Designing a minibinder for a Xanthomonas pyocin immunity protein

Our target is the pyocin immunity protein from Xanthomonas.

Target sequence: MNILDSLISMLGQEEQVVTNIFGEDFISGSGVSRDVGPLGDRVYYSLVNDGIELIFSDNRLAQITLHIKPGDDFRSYDGNLPAGLSNEMYFDEVVGLLGSPDVSGGGNDDPLLGCIYPWIKYENMCPKIHIEMGFKGGIERISLS

Starting binder: MKKFNLKRFIRQNFDDFIDENGKIDLESLEELLAYLEENYGDDPNAKEAIEELKAAIEAMKAQ

In silico complex, binder last:
Amino acid sequence: MNILDSLISMLGQEEQVVTNIFGEDFISGSGVSRDVGPLGDRVYYSLVNDGIELIFSDNRLAQITLHIKPGDDFRSYDGNLPAGLSNEMYFDEVVGLLGSPDVSGGGNDDPLLGCIYPWIKYENMCPKIHIEMGFKGGIERISLS
Amino acid sequence: MKKFNLKRFIRQNFDDFIDENGKIDLESLEELLAYLEENYGDDPNAKEAIEELKAAIEAMKAQ
Repeated sequence: MNILDSLISMLGQEEQVVTNIFGEDFISGSGVSRDVGPLGDRVYYSLVNDGIELIFSDNRLAQITLHIKPGDDFRSYDGNLPAGLSNEMYFDEVVGLLGSPDVSGGGNDDPLLGCIYPWIKYENMCPKIHIEMGFKGGIERISLS
Repeated sequence: MKKFNLKRFIRQNFDDFIDENGKIDLESLEELLAYLEENYGDDPNAKEAIEELKAAIEAMKAQ
């Protein structure tokens, strides 16, 4: 089982369960940030060298983010992509593979964030898949929840 | 607290701040500002983020 399949199988699991399975060597290479704020208790594991971010909400793994392109100090994720996606796909190829998205947005300017990339979301898949597309239409980030 | 990076925080929590039209939700920014002011108003590591939030909220209200 590859690392992505293992992480997906742990969605909804408690933080301690996830860290115990992956071991201290894997986790110790990450930056850990803990917030108690308007979004509730959030813990962020930034596996910057792997291009993977793990987000725990209320002590459970809620989201896995794969940085397909480097950004926010993350290197590119270099493993297999979920659901048969490939890092060379553009929007039409993603839609051809996964079908019409359930929700989409972005492709606009924002006073704070600047240009928000076009994004699509598949809410009826397990895990749910959120894809941000770049200006040239390639895949930038994939988030699984 | 560590220096708070506002833009990174929002992008880490995309679904909580970006609506189905791809725009930042003003109400969510106002809640974050209220939270930061109440809990970290005197913390120098939150000061820049508070100023950025206030500026962004003002700009969004002016649209």

The structures here are computed rather than measured, so take every effect on binding as a prediction.

1. We begin with Arg8→Ser + Phe17→Met, and the binder's predicted hold on the target is looser. Both positions lie in its first helix, where Arg8 only grazes the target around Asp72 and Asp73, and Phe17 rests against target Leu39. The candidate has no reliable modeled pose, so we cannot read its new contacts. Losing either a positive charge near acidic residues or an aromatic ring could matter. The starting binder remains our working design.

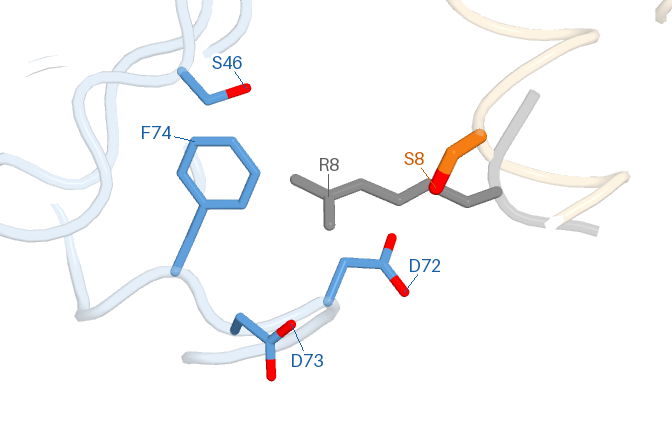
Arg8→Ser laid onto the earlier design's pose, with the old side chain gray, the new one orange, and target Ser46, Asp72, Asp73 and Phe74 blue. Dashes in these pictures mark polar contacts in a single prediction; the text counts only contacts that most of the models share.

2. Once Ala56→Met is made, the modeled interaction with the target is undermined. This alanine, in the binder's third helix, sits against Leu112 in a target loop. With methionine there, the binder cannot be placed with confidence. Perhaps a spot that suits a methyl group has trouble accommodating a longer side chain. We keep alanine.

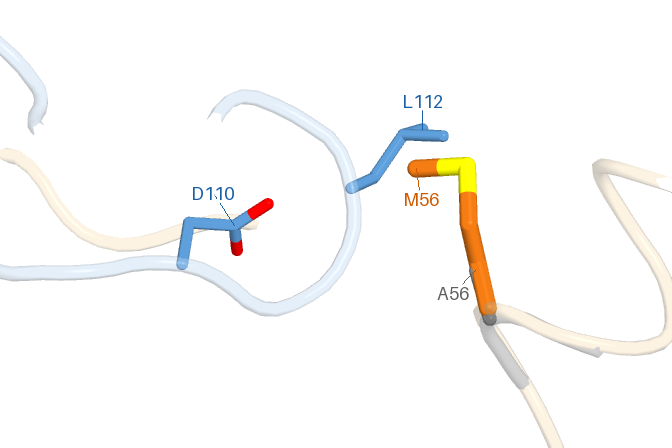
Ala56→Met overlaid on the earlier design's pose, beside target Asp110 and Leu112.

3. Asp15→Gln, in the binder's first helix, is predicted to favor binding. The aspartate forms a salt bridge with target Lys121, whereas glutamine hydrogen-bonds to both Lys121 and His130 and lies against them. Elsewhere, binder Arg11 gains a backbone hydrogen bond to target Arg141, while binder Ile24 leaves target Leu112. The longer, neutral amide seems to gain by reaching both partners. This candidate becomes the working design.

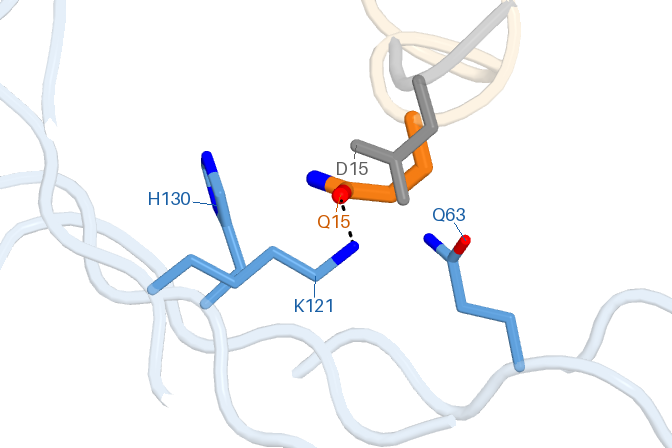
Asp15→Gln with target Gln63, Lys121 and His130.

4. The expected effect of Asp16→Ser + Ile18→Val + Leu29→Asn is that binding gets much weaker. In the working design, Asp16 pairs with target Arg42 and touches Leu39, loop residue Ile18 meets target Trp119, and Leu29 in the second helix meets target Leu112. No dependable pose emerges for the candidate. It removes a charge, trims one hydrophobic side chain and makes another polar, and we cannot apportion the cost. None of these mutations is kept.

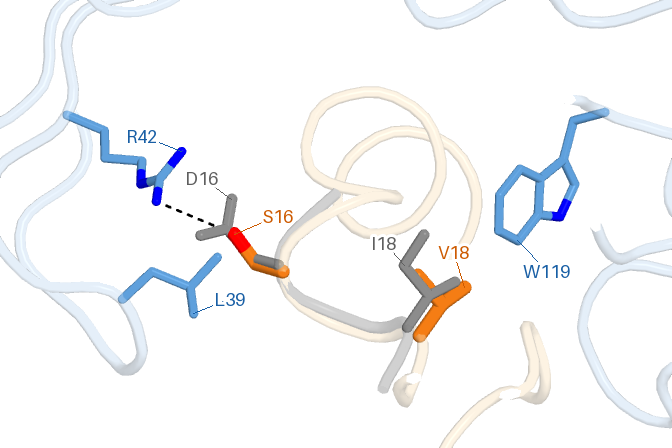
Asp16→Ser + Ile18→Val with target Leu39, Arg42 and Trp119.

5. Applied to the working design, Arg8→Lys + Ile10→Val favors binding in the prediction. By now, binder Arg8 hydrogen-bonds to the backbone of target Asp72 and forms a salt bridge with Asp73; lysine finds no lasting partner. Valine, also in the first helix, keeps isoleucine's contacts with target Leu112 and Leu113, although binder Lys7 loses touch with Leu113. These contacts do not explain the gain. Both mutations go forward.

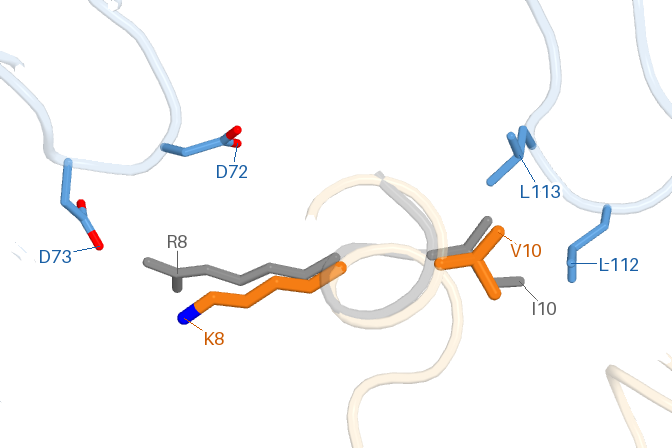
Arg8→Lys + Ile10→Val with target Asp72, Asp73, Leu112 and Leu113.

6. The change is Gln12→Ser + Asn21→Asp + Tyr35→His, and the computed hold on the target is tighter. In the first helix, Ser12 gives up glutamine's packing against target Tyr44 and Glu53, keeps the hydrogen bond to Glu53, and adds a backbone hydrogen bond to target Gln63. Loop position 21 goes from marginal contact to none that persists. In the second helix, His35 does what tyrosine does, bonding to the backbone of target Val36 and lying over Gly37 and Pro38. Binder Lys7, Lys8 and Phe14 gain contacts while Phe9 loses one, so the first helix may settle differently. We keep all three mutations without crediting any one.

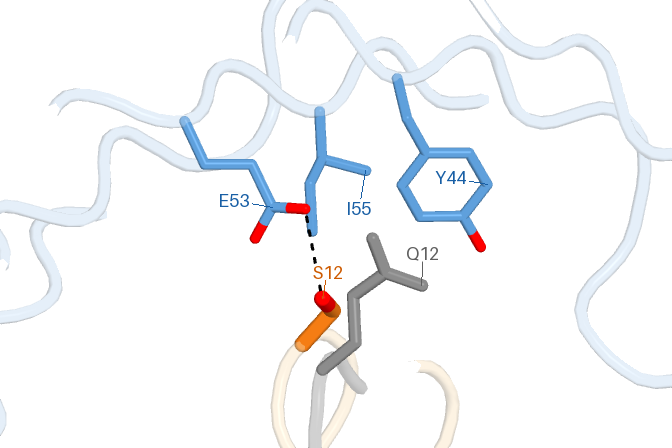
Gln12→Ser with target Tyr44, Glu53 and Ile55.

7. Once Arg11→Gln + Ala56→Gln is made, the predicted interaction is severely undermined. From the binder's first helix, Arg11 forms a salt bridge with target Asp72, leans on Leu113 and makes a backbone hydrogen bond to Arg141. Binder Ala56 nestles against target Pro111 and Leu112. The candidate yields no trustworthy pose, and the lost charge, the added bulk or both could be responsible. The working design stays as it is.

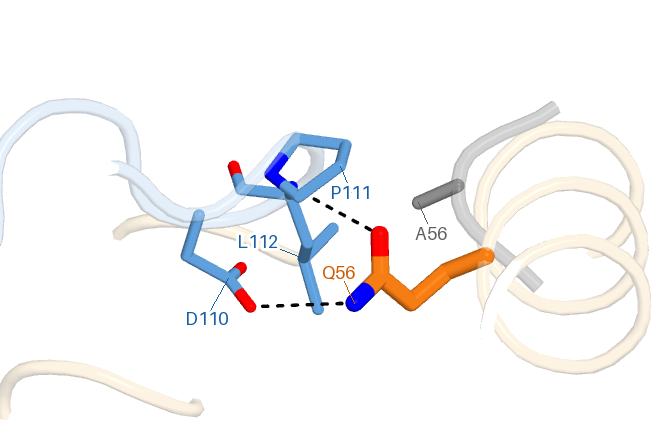
Ala56→Gln with target Asp110, Pro111 and Leu112.

8. Phe9→Tyr + Gln15→Asp, within the binder's first helix, is predicted to disfavor binding strongly. Tyrosine preserves phenylalanine's contact with target Leu39. Aspartate restores the salt bridge to target Lys121 but no longer rests against His130. Binder Lys8 also leaves target Asp72, and binder Phe14 and Ile24 leave target Ile116. Losing the His130 contact plausibly contributes, though the new hydroxyl may carry its own cost. We keep neither mutation.

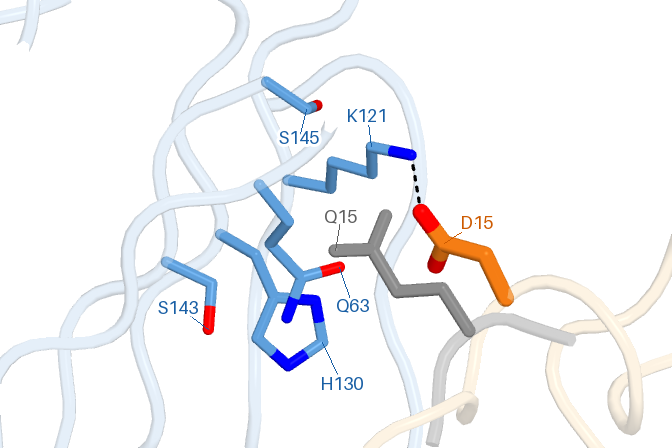
Gln15→Asp with target Gln63, Lys121, His130, Ser143 and Ser145.

9. The likely effect of Gly22→Ser + Glu31→Asp, as modeled, is much weaker binding. Binder Gly22 lies in a loop skimming target Gly105, Gly106 and Trp119, and Glu31 in the second helix just brushes target Pro38. Such light contacts explain little, and the candidate's placement is uncertain. One possibility is that the loop needs glycine's small size or backbone freedom, but the pair cannot establish that. Both mutations are dropped.

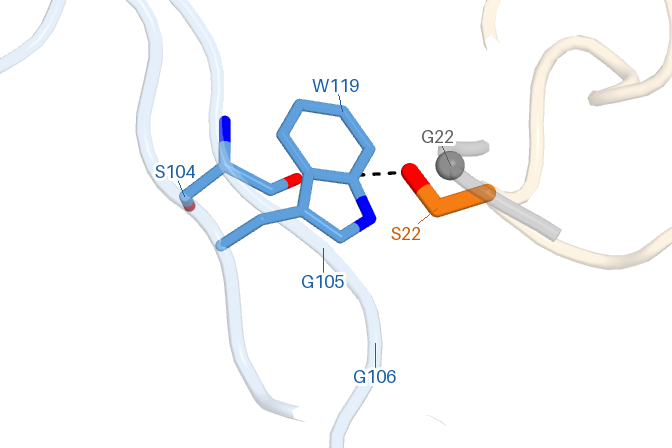
Gly22→Ser with target Ser104, Gly105, Gly106 and Trp119.

10. Applied to the working design, Phe17→Tyr + Ile24→Met improves predicted binding. Tyrosine keeps an aromatic ring against target Leu39. In the binder's loop, Ile24 touches target Asp110 and Ile116, whereas methionine touches Leu113 and Ile116, a hydrophobic pair that may suit its flexible chain. Binder Gln15 regains its hydrogen bond to target His130, although Phe14, Gln15 and Leu29 of the binder each lose some packing. Either mutation could supply the benefit, and both join the working design.

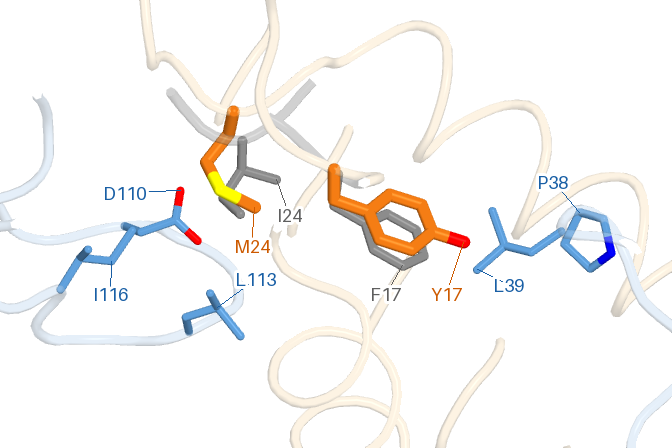
Phe17→Tyr + Ile24→Met with target Pro38, Leu39, Asp110, Leu113 and Ile116.

11. Now the change is Phe14→Leu + Glu20→Asp, and the predicted hold is tighter. Phe14, in the first helix, presses against target Leu113, Trp119 and His130, while leucine makes only glancing contact. Loop position 20 hardly engages the target with either residue. Elsewhere, binder Lys2 gains a salt bridge to target Asp35, Phe4 meets target Pro38, and Phe9 moves from target Leu39 to Tyr44. Binder Asn13 also leaves Leu39, and Gln15 loses its hydrogen bond to target His130. The smaller side chain may let the helix reseat, though neither mutation is tested alone. We carry both forward.

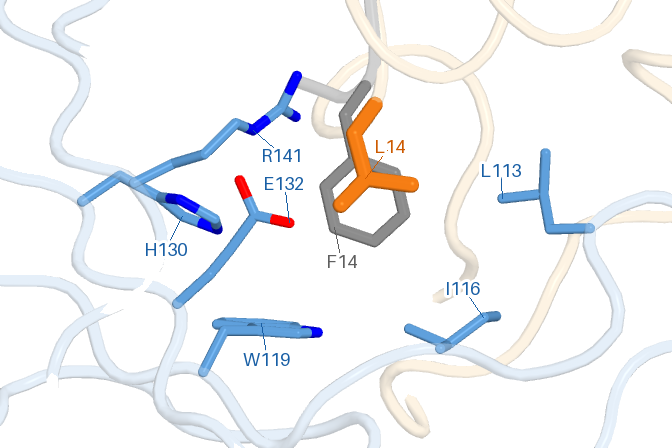
Phe14→Leu with target Leu113, Ile116, Trp119, His130, Glu132 and Arg141.

12. Once Asp19→Asn + Ala46→Phe is made, the modeled interaction stays about as strong as in the working design. Binder loop position 19 has no stable partner on the target before or after. In the third helix, phenylalanine reaches target Pro38, which alanine does not, while binder Lys2 loses its salt bridge to target Asp35. Gain and loss might cancel, or both might be minor. We leave the working design alone.

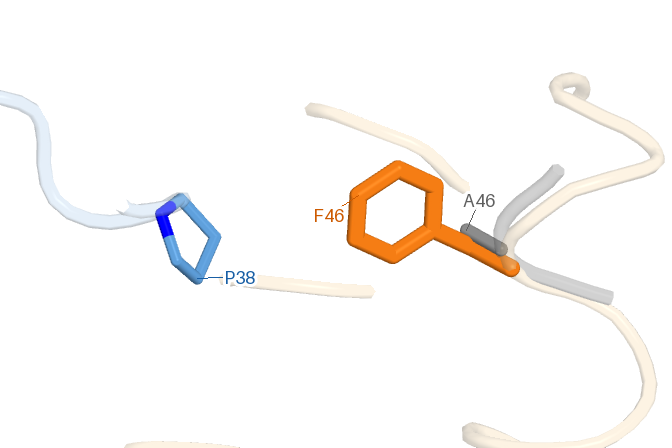
Ala46→Phe beside target Pro38.

13. Ala46→Phe on its own has an essentially neutral influence on predicted binding. The ring again reaches target Pro38, and this time no other contact is lost. That argues against a hidden benefit in the previous candidate: this extra hydrophobic contact appears to be worth little. Alanine stays.

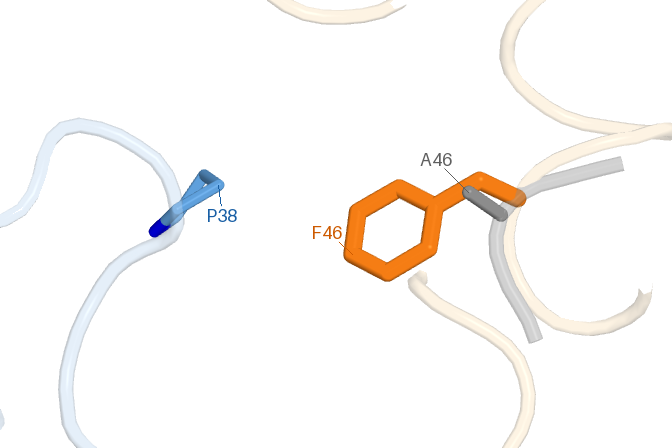
Ala46→Phe as a single mutation, with target Pro38.

14. The expected effect of Ile18→Tyr is that binding gets far weaker. Isoleucine in this binder loop rests on target Trp119. Tyrosine keeps that contact, adds target Ile116 and hydrogen-bonds to Asp110. But the backbone-to-backbone hydrogen bond that now joins binder Gly22 to target Gly106 disappears, as does the packing of binder Lys8 on target Asp72 and of binder Arg11 on target Leu113. The larger ring seems to win its contacts by displacing others. We retain isoleucine.

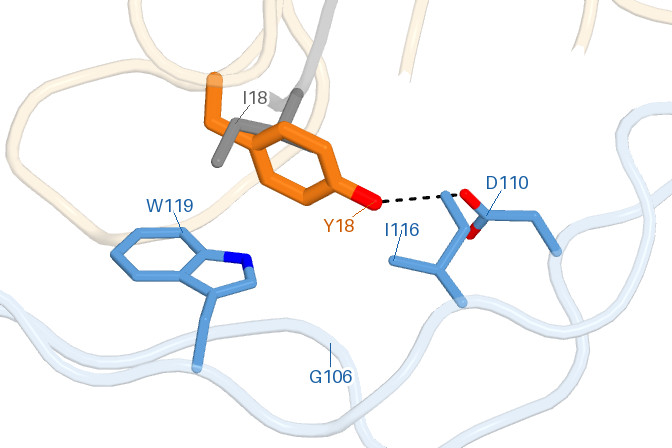
Ile18→Tyr with target Gly106, Asp110, Ile116 and Trp119.

15. Applied to the working design, Arg11→Gln sharply disfavors computed binding. Arginine engages target Asp72, Leu113 and Arg141, and with glutamine no convincing bound arrangement appears. Glutamine is shorter and cannot form the salt bridge to Asp72, so charge and reach probably both matter. Here we see that this mutation is costly even without its partner from candidate 7. Arginine stays.

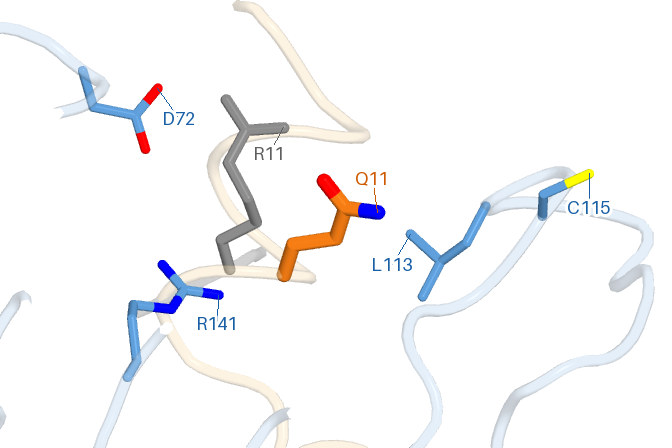
Arg11→Gln with target Asp72, Leu113, Cys115 and Arg141.

16. With the change Ile18→Tyr + Ser28→Lys, the predicted hold is much looser. Tyrosine again reaches target Asp110 and Ile116, now without isoleucine's packing on Trp119. Binder Gly22 again loses its bond to target Gly106, and binder Met24 comes away from Asp110 and Ile116. Position 28, in the second helix, makes no sustained target contact as serine or lysine. Given candidate 14, tyrosine is the probable cause, and we take neither mutation.

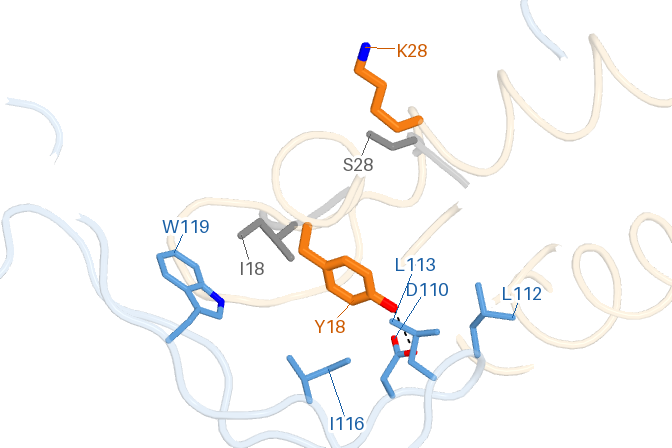
Ile18→Tyr + Ser28→Lys with target Asp110, Leu112, Leu113, Ile116 and Trp119.

17. Once Ala56→Trp is made, the modeled interaction is greatly weakened. Tryptophan lies against target Pro111 and Leu112, as alanine does, yet binder Lys8 loses target Asp72 and binder Gly22 loses its bond to target Gly106. Bulk here may shift the binder as a whole, a reading consistent with the methionine and glutamine candidates too. We keep alanine.

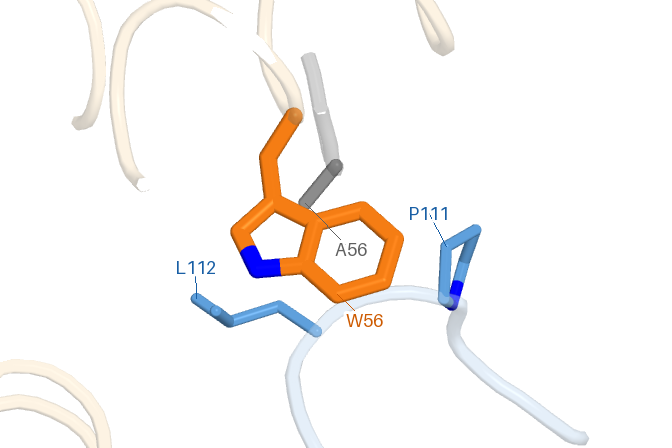
Ala56→Trp with target Pro111 and Leu112.

18. Gln15→Asp, alone in the binder's first helix, is predicted to disfavor binding. Glutamine hydrogen-bonds to target Lys121 and lies against both it and His130, while aspartate offers only the salt bridge to Lys121. Together with candidates 3 and 8, this suggests that spanning both residues is worth more here than pairing charges. Glutamine stays.

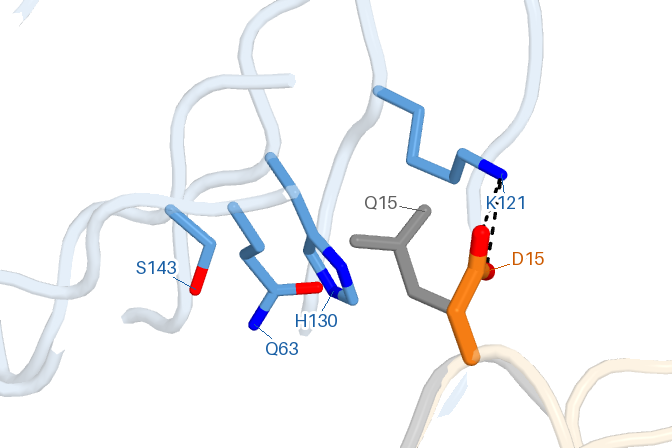
Gln15→Asp with target Gln63, Lys121, His130 and Ser143.

The best design overall is candidate 11, which is predicted to bind far better than the starting binder, with a confidently modeled interface. It carries Arg8→Lys + Ile10→Val + Gln12→Ser + Phe14→Leu + Asp15→Gln + Phe17→Tyr + Glu20→Asp + Asn21→Asp + Ile24→Met + Tyr35→His.

Final binder: MKKFNLKKFVRSNLQDYIDDDGKMDLESLEELLAHLEENYGDDPNAKEAIEELKAAIEAMKAQ

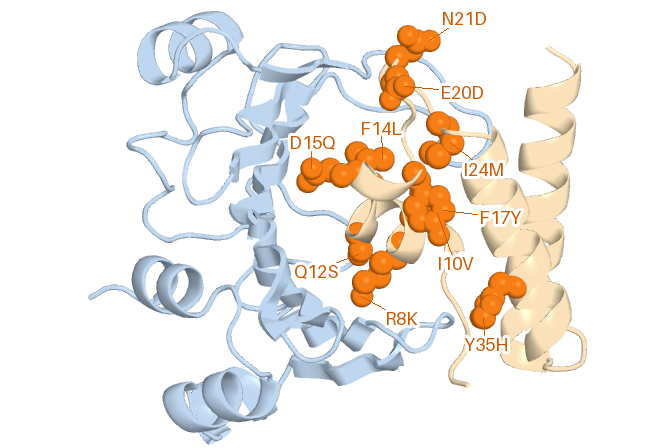
The whole final complex, with the target pale blue, the binder pale orange, and side chains that differ from the start as orange spheres.

So what does this target want from a binder? The predictions favor a first helix with well-placed polar side chains. The clearest cases are a long, positive arginine at 11, facing target Asp72, and a neutral glutamine at 15, spanning target Lys121 and His130. Around them, binder Ser12 bonds to target Glu53, Asn13 to target Arg42 and Tyr44, and Asp16 to target Arg42, though none of these is tested alone.

The predictions also favor modestly sized nonpolar side chains along the target's stretch from Pro111 to Trp119. Single mutations support binder Ile18 against Trp119 and Ala56 against Pro111 and Leu112. Binder Val10, Leu14 and Met24 fit that picture, although each arrives with another mutation. Glycine at 22 lets the binder's backbone meet target Gly106, while binder Phe4, Phe9, His35 and Tyr40 gather around target Pro38.

What the predictions tell us to avoid is bulk at binder position 56, tyrosine at 18, aspartate at 15 and the loss of arginine at 11. They also suggest judging any new contact by what happens to the rest of the interface, since a side chain can touch more of this target and still leave predicted binding unchanged or much weaker.